# Designing a minibinder for a nucleotidyltransferase domain-containing protein

The target is a nucleotidyltransferase domain-containing protein from a Chloroflexota bacterium.

Target sequence: MNPRRTRQVRTRKNKRVAPREIRAVVKKITQHFDPERVILFGSYAYGKPNAFSDVDLLVVLKTHERPRAKQIEIVRALSPHPFGMDILVRTPEQLEQRIRLGDPFMQEIAQRGKVLYERPRR

Starting binder sequence: IIALMERLIEKIRPLAKGDDDGEDLLRHAESKLEEYKRELRTRNPREIRRKARIFFEAAERSLAYLRRKQ

In silico complex, binder last:
């Protein structure tokens, strides 16, 4: 008697983004921008993503530019890409300060986020 | 419960105006409210209560944070 598994072919309309696809984006970010860390947050890190959920990435990056300008630069470098992304850029100092002062959004990312890349120390 | 949640968001909104941290926190609170609204449709009481707790914690911490900046 053979164990049976009925194969169901899933369509892409209900398919969430695979971890391999997320890692490819992170690799591209690290290659072009040399961040300190890239942290996955939101539904893909600690929630229940669906086919319409964006992949949320915090890019911790030392820069003298405005964080918004750096965000645009990163999004442009990643285009085109096959899934929705939400890229947030903060400096290490901004992240540390907001966490220390009790910012619940940055604290949630720090506590529950998934570190996908971290630069080796010094 | 939704009326209370919306009132709390309306307390955050004026403090968030023109402030990058505040805009992030407002969107975060609104996201948690939307998660709660979605959970109401499942009629799972444990998950509904959990999502309410998550909302109130996020919203009240956001208010406390933003008020300290004032």
């Amino acid at each position: 008697m053979n164990p049976r598994r009925t194969r169901q072919v899933r369509t892409r309309k209900n398919k969430r983004v695979a971890p391999r696809e997320i890692r490819a984006v992170v690799k591209k970010i690290t290659q072009h921008f040399d961040p300190e860390r890239v942290i996955l947050f939101g539904s893909y890190a600690y929630g229940k993503p669906n086919a319409f959920s964006d992949v949320d990435l915090l890019v911790v990056l030392k820069t003298h530019e405005r964080p918004r300008a750096k965000q645009i630069e990163i999004v442009r470098a990643l285009s085109p890409h096959p899934f929705g992304m939400d890229i947030l850029v903060r400096t290490p100092e901004q992240l540390e300060q907001r966490i220390r002062l009790g910012d619940p959004f940055m604290q949630e990312i720090a506590q529950r986020g998934k570190v996908l890349y971290e630069r080796p120390r010094r | 419960i939704i009326a209370l949640m919306e009132r709390l968001i309306e307390k955050i909104r004026p403090l968030a105006k023109g402030d990058d941290d505040g805009e992030d926190l407002l969107r975060h609170a609104e996201s948690k409210l939307e998660e709660y609204k979605r959970e109401l449709r499942t009629r799972n009481p444990r998950e509904i209560r959990r999502k309410a707790r998550i909302f109130f914690e996020a919203a009240e911490r956001s208010l406390a944070y933003l008020r300290r900046k004032q």

Every structure and binding outcome here is a computed prediction, and none has been measured.

## Helices 2 and 3 and their surroundings

Trial 1 makes the mutation E35->D in helix 2 of the binder, where E35 has no lasting contact with the target. If this mutation is made, binding is likely to be far poorer than for the starting design, which remains the current lead. No reliable bound arrangement emerges. Aspartate favors helices less than glutamate does and may unsettle helix 2, but the contacts offer no explanation.

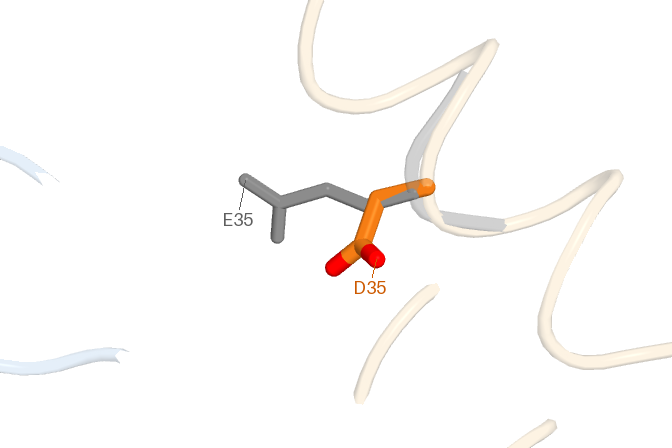
E35->D laid onto the earlier design's pose, with the old side chain gray and the new one orange; target residues, blue in close-ups, are too distant to appear. Only one of the repeated predictions is pictured each time, with dashes for its possible hydrogen bonds; the description keeps to bonds found in a majority of the models.

Trial 2 puts a charge in binder helix 3 with I54->E, replacing an isoleucine that does not engage the target. The mutation is expected to weaken binding. E54 makes no steady contact either, yet the binder shifts: its D24 loses target R98 and F105, while its H28 meets target F41 and D86. Isoleucine may support the binder's own packing.

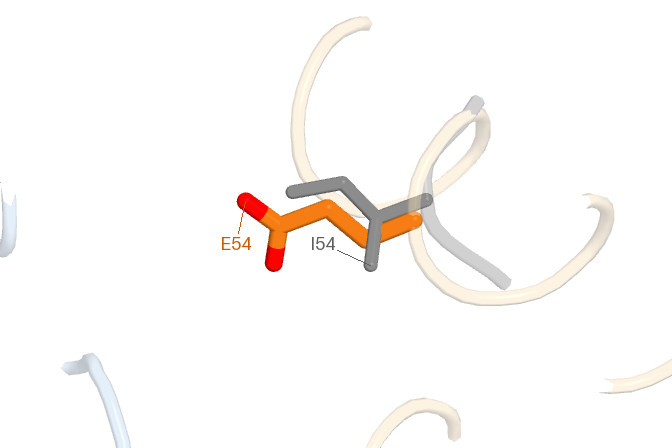
I54->E, with the old binder laid onto the new pose and no target residue nearby.

Trial 3 reverses a charge in helix 3 with R61->E. Binder R61 rests against target P104. With the mutation in place, predicted binding is far weaker than for the current lead, and the complex cannot be modelled with confidence. Glutamate probably covers the proline less well, and target D103 may repel it.

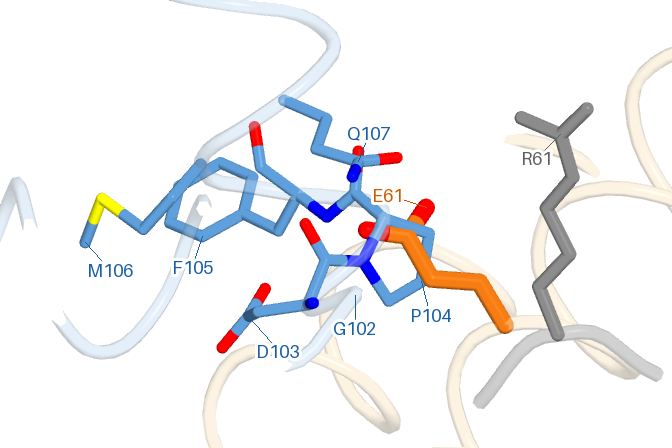
R61->E laid onto the earlier design's pose, beside target residues G102 through Q107.

## The supporting framework

Trial 4 makes I12->T in binder helix 1, at a position with no regular target contact. For the binder in complex with the target, this is predicted to be an affinity-reducing change. T12 also stays off the target, but the binder slides, separating its D24 from target R98 and F105 and its L25 from target D103. A smaller, more polar side chain may loosen the helical bundle.

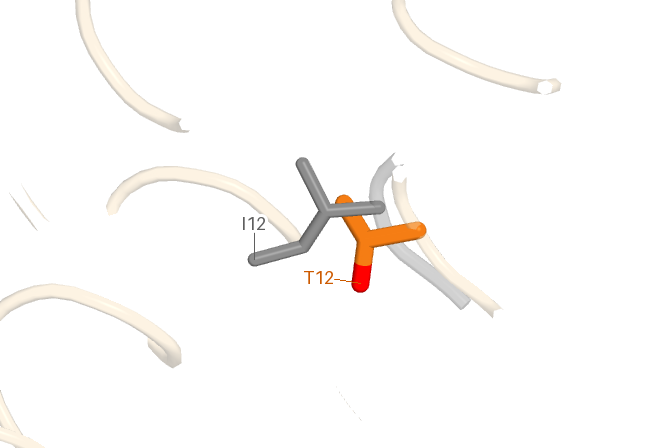
I12->T, with the old binder laid onto the new pose and no target residue in range.

For trial 5, consider L63->I in helix 3, where binder L63 has no steady target partner. Relative to the current lead, predicted affinity is raised, and this variant takes its place. I63 gains no partner, so direct contacts do not explain the result; the branched side chain may alter packing within the binder. Subsequent trials carry I63.

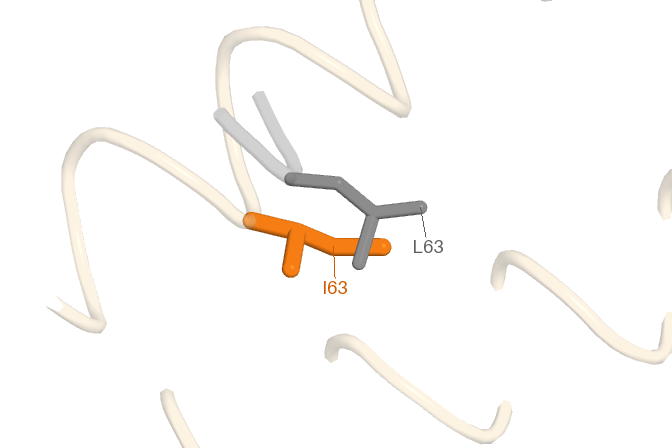
L63->I, with no target residue close enough to draw.

## Contacts around target R98 and P104

Trial 6 makes D21->P near the start of helix 2. Binder D21 lies against target R98 and forms a salt bridge with it, although it is also near the like charge of target D103. Under this mutation, predicted affinity goes down sharply. P21 only grazes target R90 and R98, and the binder shifts, bringing its R27 to target Q71 and its H28 to target F41. Losing the salt bridge probably costs more than escaping D103 returns.

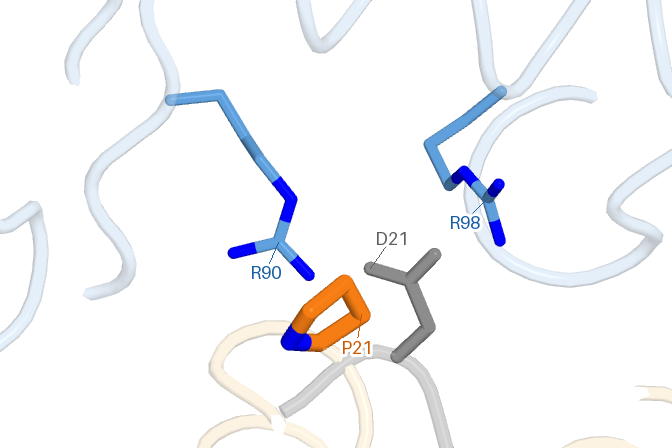
D21->P with target R90 and R98.

Trial 7 removes a side chain with R61->G. In the current lead, binder R61 touches target P104 and hydrogen-bonds to target Q107. If the mutation is made, binding is likely to be much poorer. The binder docks differently, with G61 just brushing target R68 and I72. Glycine cannot supply the arginine's contacts, and its flexibility may also weaken helix 3.

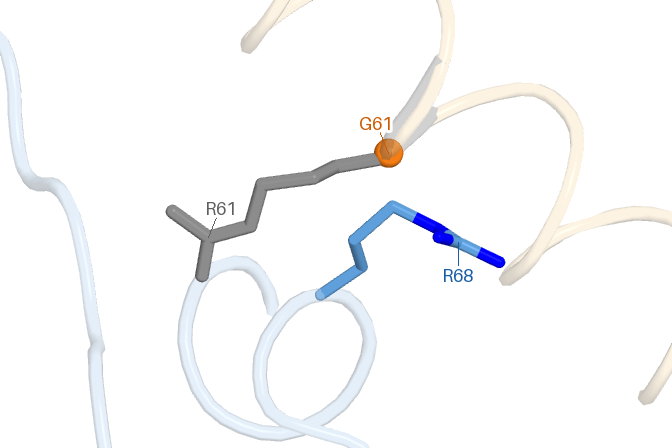
R61->G near target R68, with the old binder laid onto the new pose.

Trial 8 makes D21->N, keeping the approximate shape of the binder residue that pairs with target R98 while removing its charge. The mutation is expected to weaken binding. The binder takes a different orientation, in which N21 hydrogen-bonds to target R90. Because the side chains are so similar in size, the comparison suggests that charge matters here.

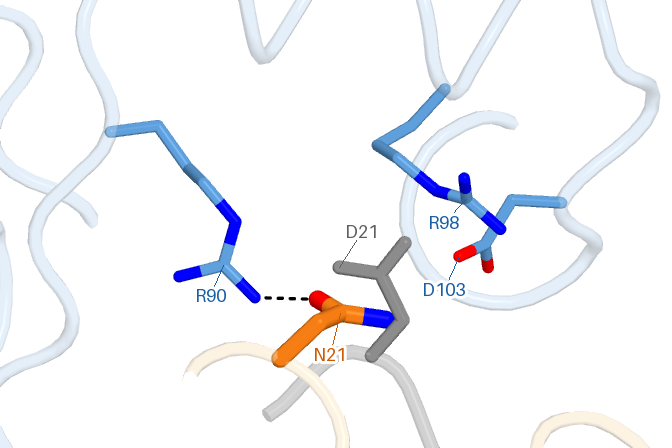
D21->N with target R90, R98 and D103.

Trial 9 replaces the same salt-bridging aspartate with a longer amide, D21->Q. With this mutation in place, modelled binding is far weaker than for the current lead. Q21 leans on target R90, and as the binder moves, its D24 loses target R98 and F105. Proline, asparagine and glutamine all lack a negative charge and all alter the docking, which suggests that D21 helps hold helix 2 in register.

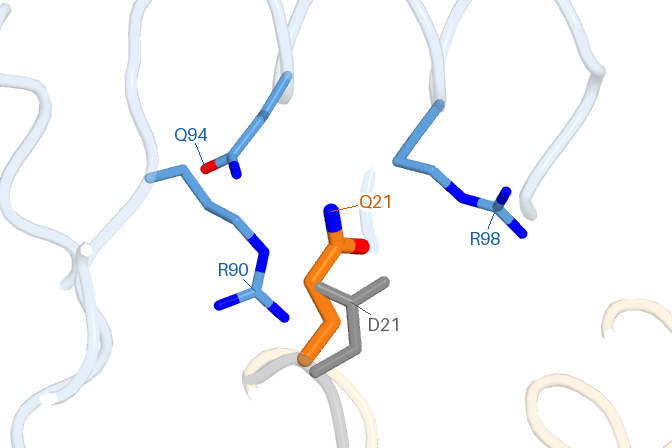
D21->Q with target R90, Q94 and R98, the old binder laid onto the new pose.

## The target-facing side of helix 2

Trial 10 makes H28->F in the middle of helix 2. Binder H28 sits against target F105 and hydrogen-bonds to target E108. For the binder in complex with the target, this is predicted to be a strongly affinity-enhancing change. F28 gives up the hydrogen bond but fits against target P104, F105 and E108. Its larger, nonpolar ring probably suits the proline and phenylalanine surface better and is easier to bury than histidine. The current lead now carries F28 and I63.

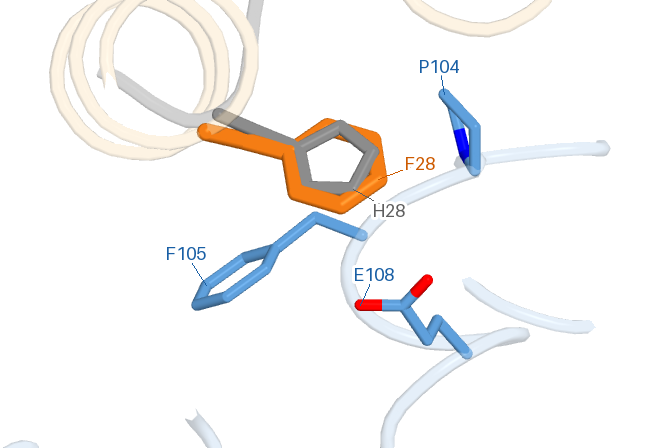
H28->F with target P104, F105 and E108.

For trial 11, consider D24->N. Binder D24 forms salt bridges with target R90 and R98 and also touches target F105. Relative to the current lead, computed affinity is greatly lowered. N24 rests on target L88 instead, and in the shifted complex binder R68 loses its hydrogen bond to the backbone of target L101. Binder D21 picks up target R90, but this apparently cannot replace a carboxylate at position 24.

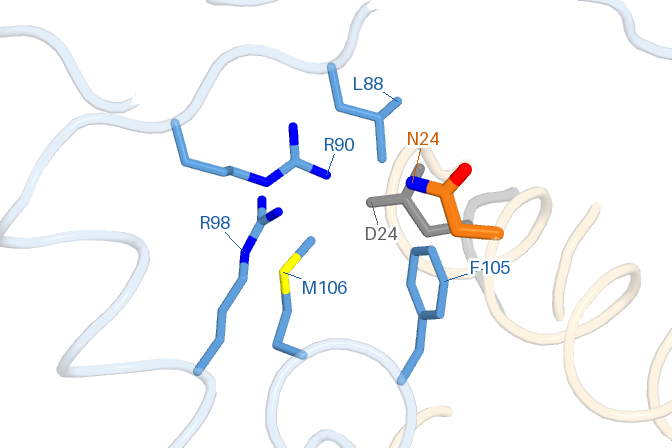
D24->N with target L88, R90, R98, F105 and M106.

Trial 12 exchanges one basic residue for another with R27->K. Binder R27 forms a salt bridge with D86 on a target strand. Under this mutation, predicted affinity holds steady, and the current lead keeps R27. K27 has no persistent target contact, so the bridge seems to contribute little. A salt bridge seen in a model is not necessarily one the interface depends on.

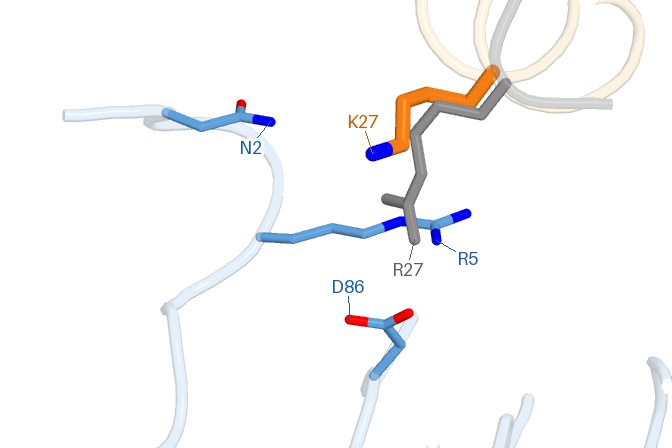
R27->K with target N2, R5 and D86.

Trial 13 repeats D21->P, now in a binder carrying F28, where D21 still pairs with target R98. If the mutation is made, binding is likely to be far poorer. P21 stays against R98 but cannot form a salt bridge, the binder shifts, and its D20 loses an ion pair with target R68. The improved packing at position 28 does not appear to make the charge dispensable.

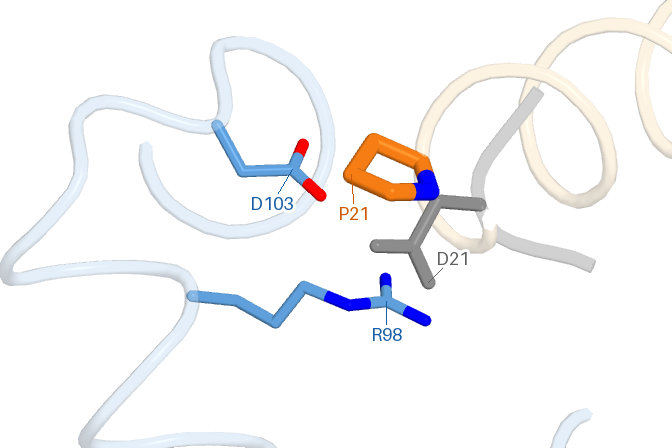
D21->P with target R98 and D103.

## Helix 1 and the patch from target L101 to E108

Trial 14 shortens a helix 1 side chain with I9->V. Binder I9 makes no sustained contact with the target. The mutation is expected to leave binding about as it is, and it is not carried forward. V9 likewise stays out of the interface. Valine is still nonpolar and branched, which probably preserves the binder's internal packing.

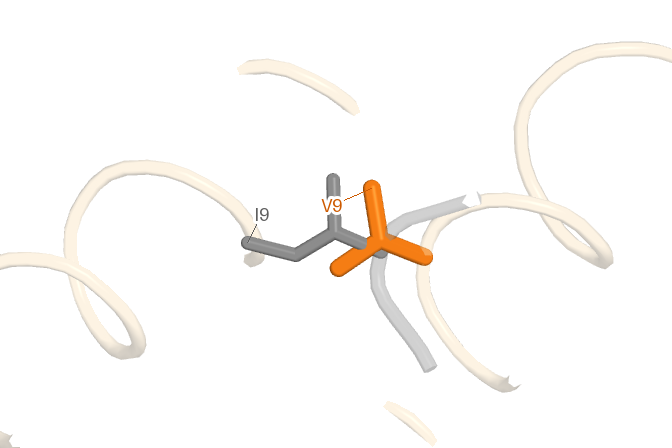
I9->V, with no target residue near enough to show.

Trial 15 adds a hydroxyl with F28->Y, on the binder ring that meets target P104, F105 and E108. With the mutation in place, predicted binding is about the same as for the current lead, which retains F28. Y28 touches the same residues. The shared six-membered ring seems to do the work, with no evident benefit or penalty from the hydroxyl.

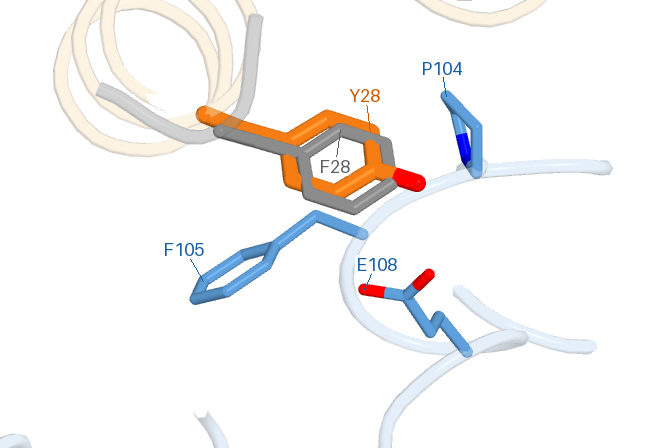
F28->Y with target P104, F105 and E108.

Trial 16 applies R61->G to the binder carrying F28, in which R61 still contacts target P104 and Q107. For this complex, the mutation is predicted to be a strongly affinity-reducing change. G61 makes only glancing contact with target G102 and P104. Together with the glutamate variant, this suggests that the site favors arginine's long reach and its ability to donate hydrogen bonds.

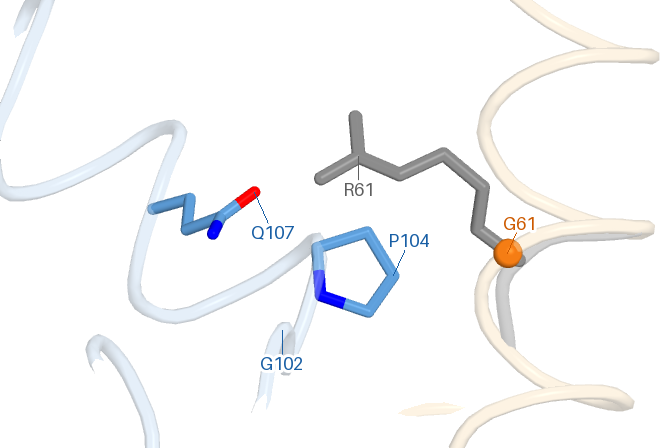
R61->G with target G102, P104 and Q107.

For trial 17, consider Y65->V, one turn farther along helix 3. Binder Y65 lies across target L101 and D103. Relative to the current lead, modelled affinity is sharply lowered. The binder adopts another orientation, where V65 scarcely reaches target R98 and D103. Valine is probably too short to cover the surface that the tyrosine ring spans.

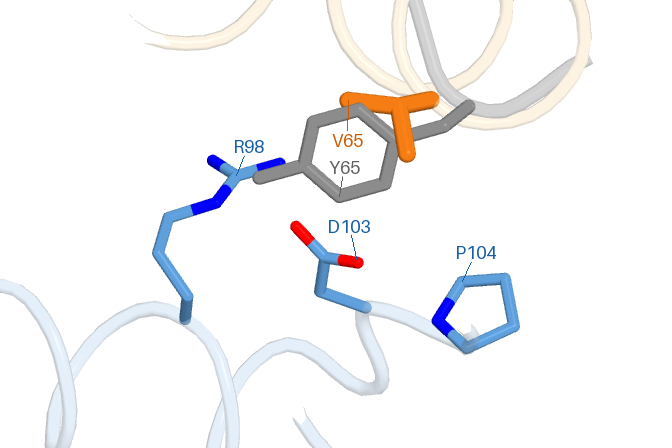
Y65->V with target R98, D103 and P104, the old binder laid onto the new pose.

## Early positions in helices 3 and 2

Trial 18 makes R50->K in helix 3, where binder R50 has no stable target contact. Under this mutation, predicted affinity is essentially unchanged, and the current lead keeps R50. K50 finds no target partner either. Preserving the charge at a position outside the interface probably disturbs little.

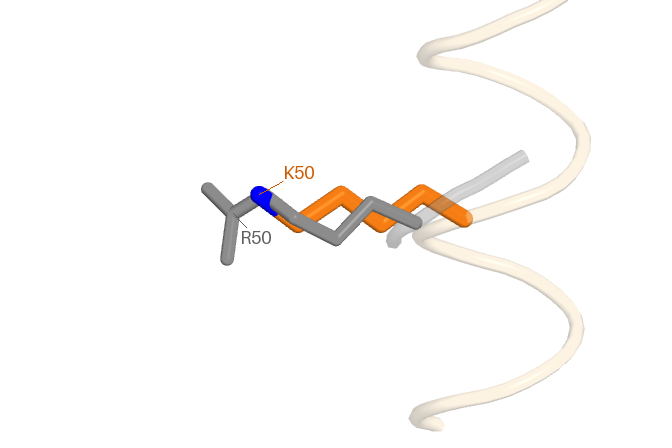
R50->K, with no target residue within drawing distance.

Trial 19 introduces a large aromatic side chain with D24->W, replacing the binder aspartate that bridges target R90 and R98 and touches target F105. If the mutation is made, binding is likely to be far poorer. W24 lies against target F41, L88 and F105, and binder D21 gains a salt bridge with target R90. As with asparagine, the likely cost is the missing negative charge, which added nonpolar contact does not repay.

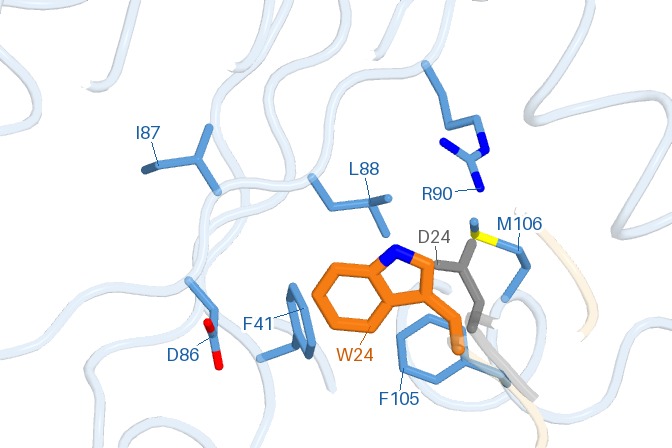
D24->W with target residues including F41, L88, R90 and F105.

## The interface as a whole

The best design carries L63->I and H28->F. It is predicted to bind far better than the starting design, and its interface is modelled with confidence.

Final binder sequence: IIALMERLIEKIRPLAKGDDDGEDLLRFAESKLEEYKRELRTRNPREIRRKARIFFEAAERSIAYLRRKQ

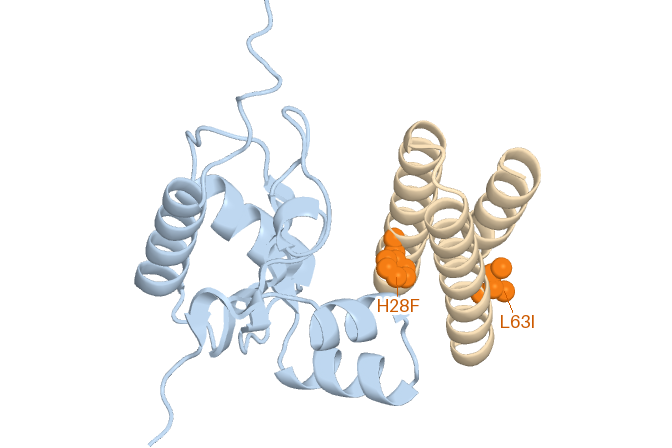
The whole final complex, with the target pale blue, the binder pale orange and the side chains that differ from the start as orange spheres.

The predictions favor a binder that meets target R90 and R98 with negative charge. Binder D21 pairs with R98, and binder D24 pairs with both arginines. Every neutral replacement tried at these positions lowers predicted affinity, even when it makes new contacts. The salt bridge from binder R27 to target D86 appears much less important.

They also favor broad side-chain packing over the target segment from L101 to F105. Binder position 28 does best with phenylalanine or tyrosine against target P104 and F105. On helix 3, the favored residues are a long arginine at 61, reaching target P104 and Q107, and a tyrosine at 65, covering target L101 and D103. Binder D20, L25, K32 and R68 also contact the target, but no trial tests them.

The models argue against removing the charge at binder positions 21 or 24, placing glycine or glutamate at 61, or shrinking 65 to valine. Away from the interface, they favor isoleucine at 63 and tolerate I9->V and R50->K, but disfavor I12->T, I54->E and E35->D, probably because the helices must stay well formed and well packed to present their side chains to the target.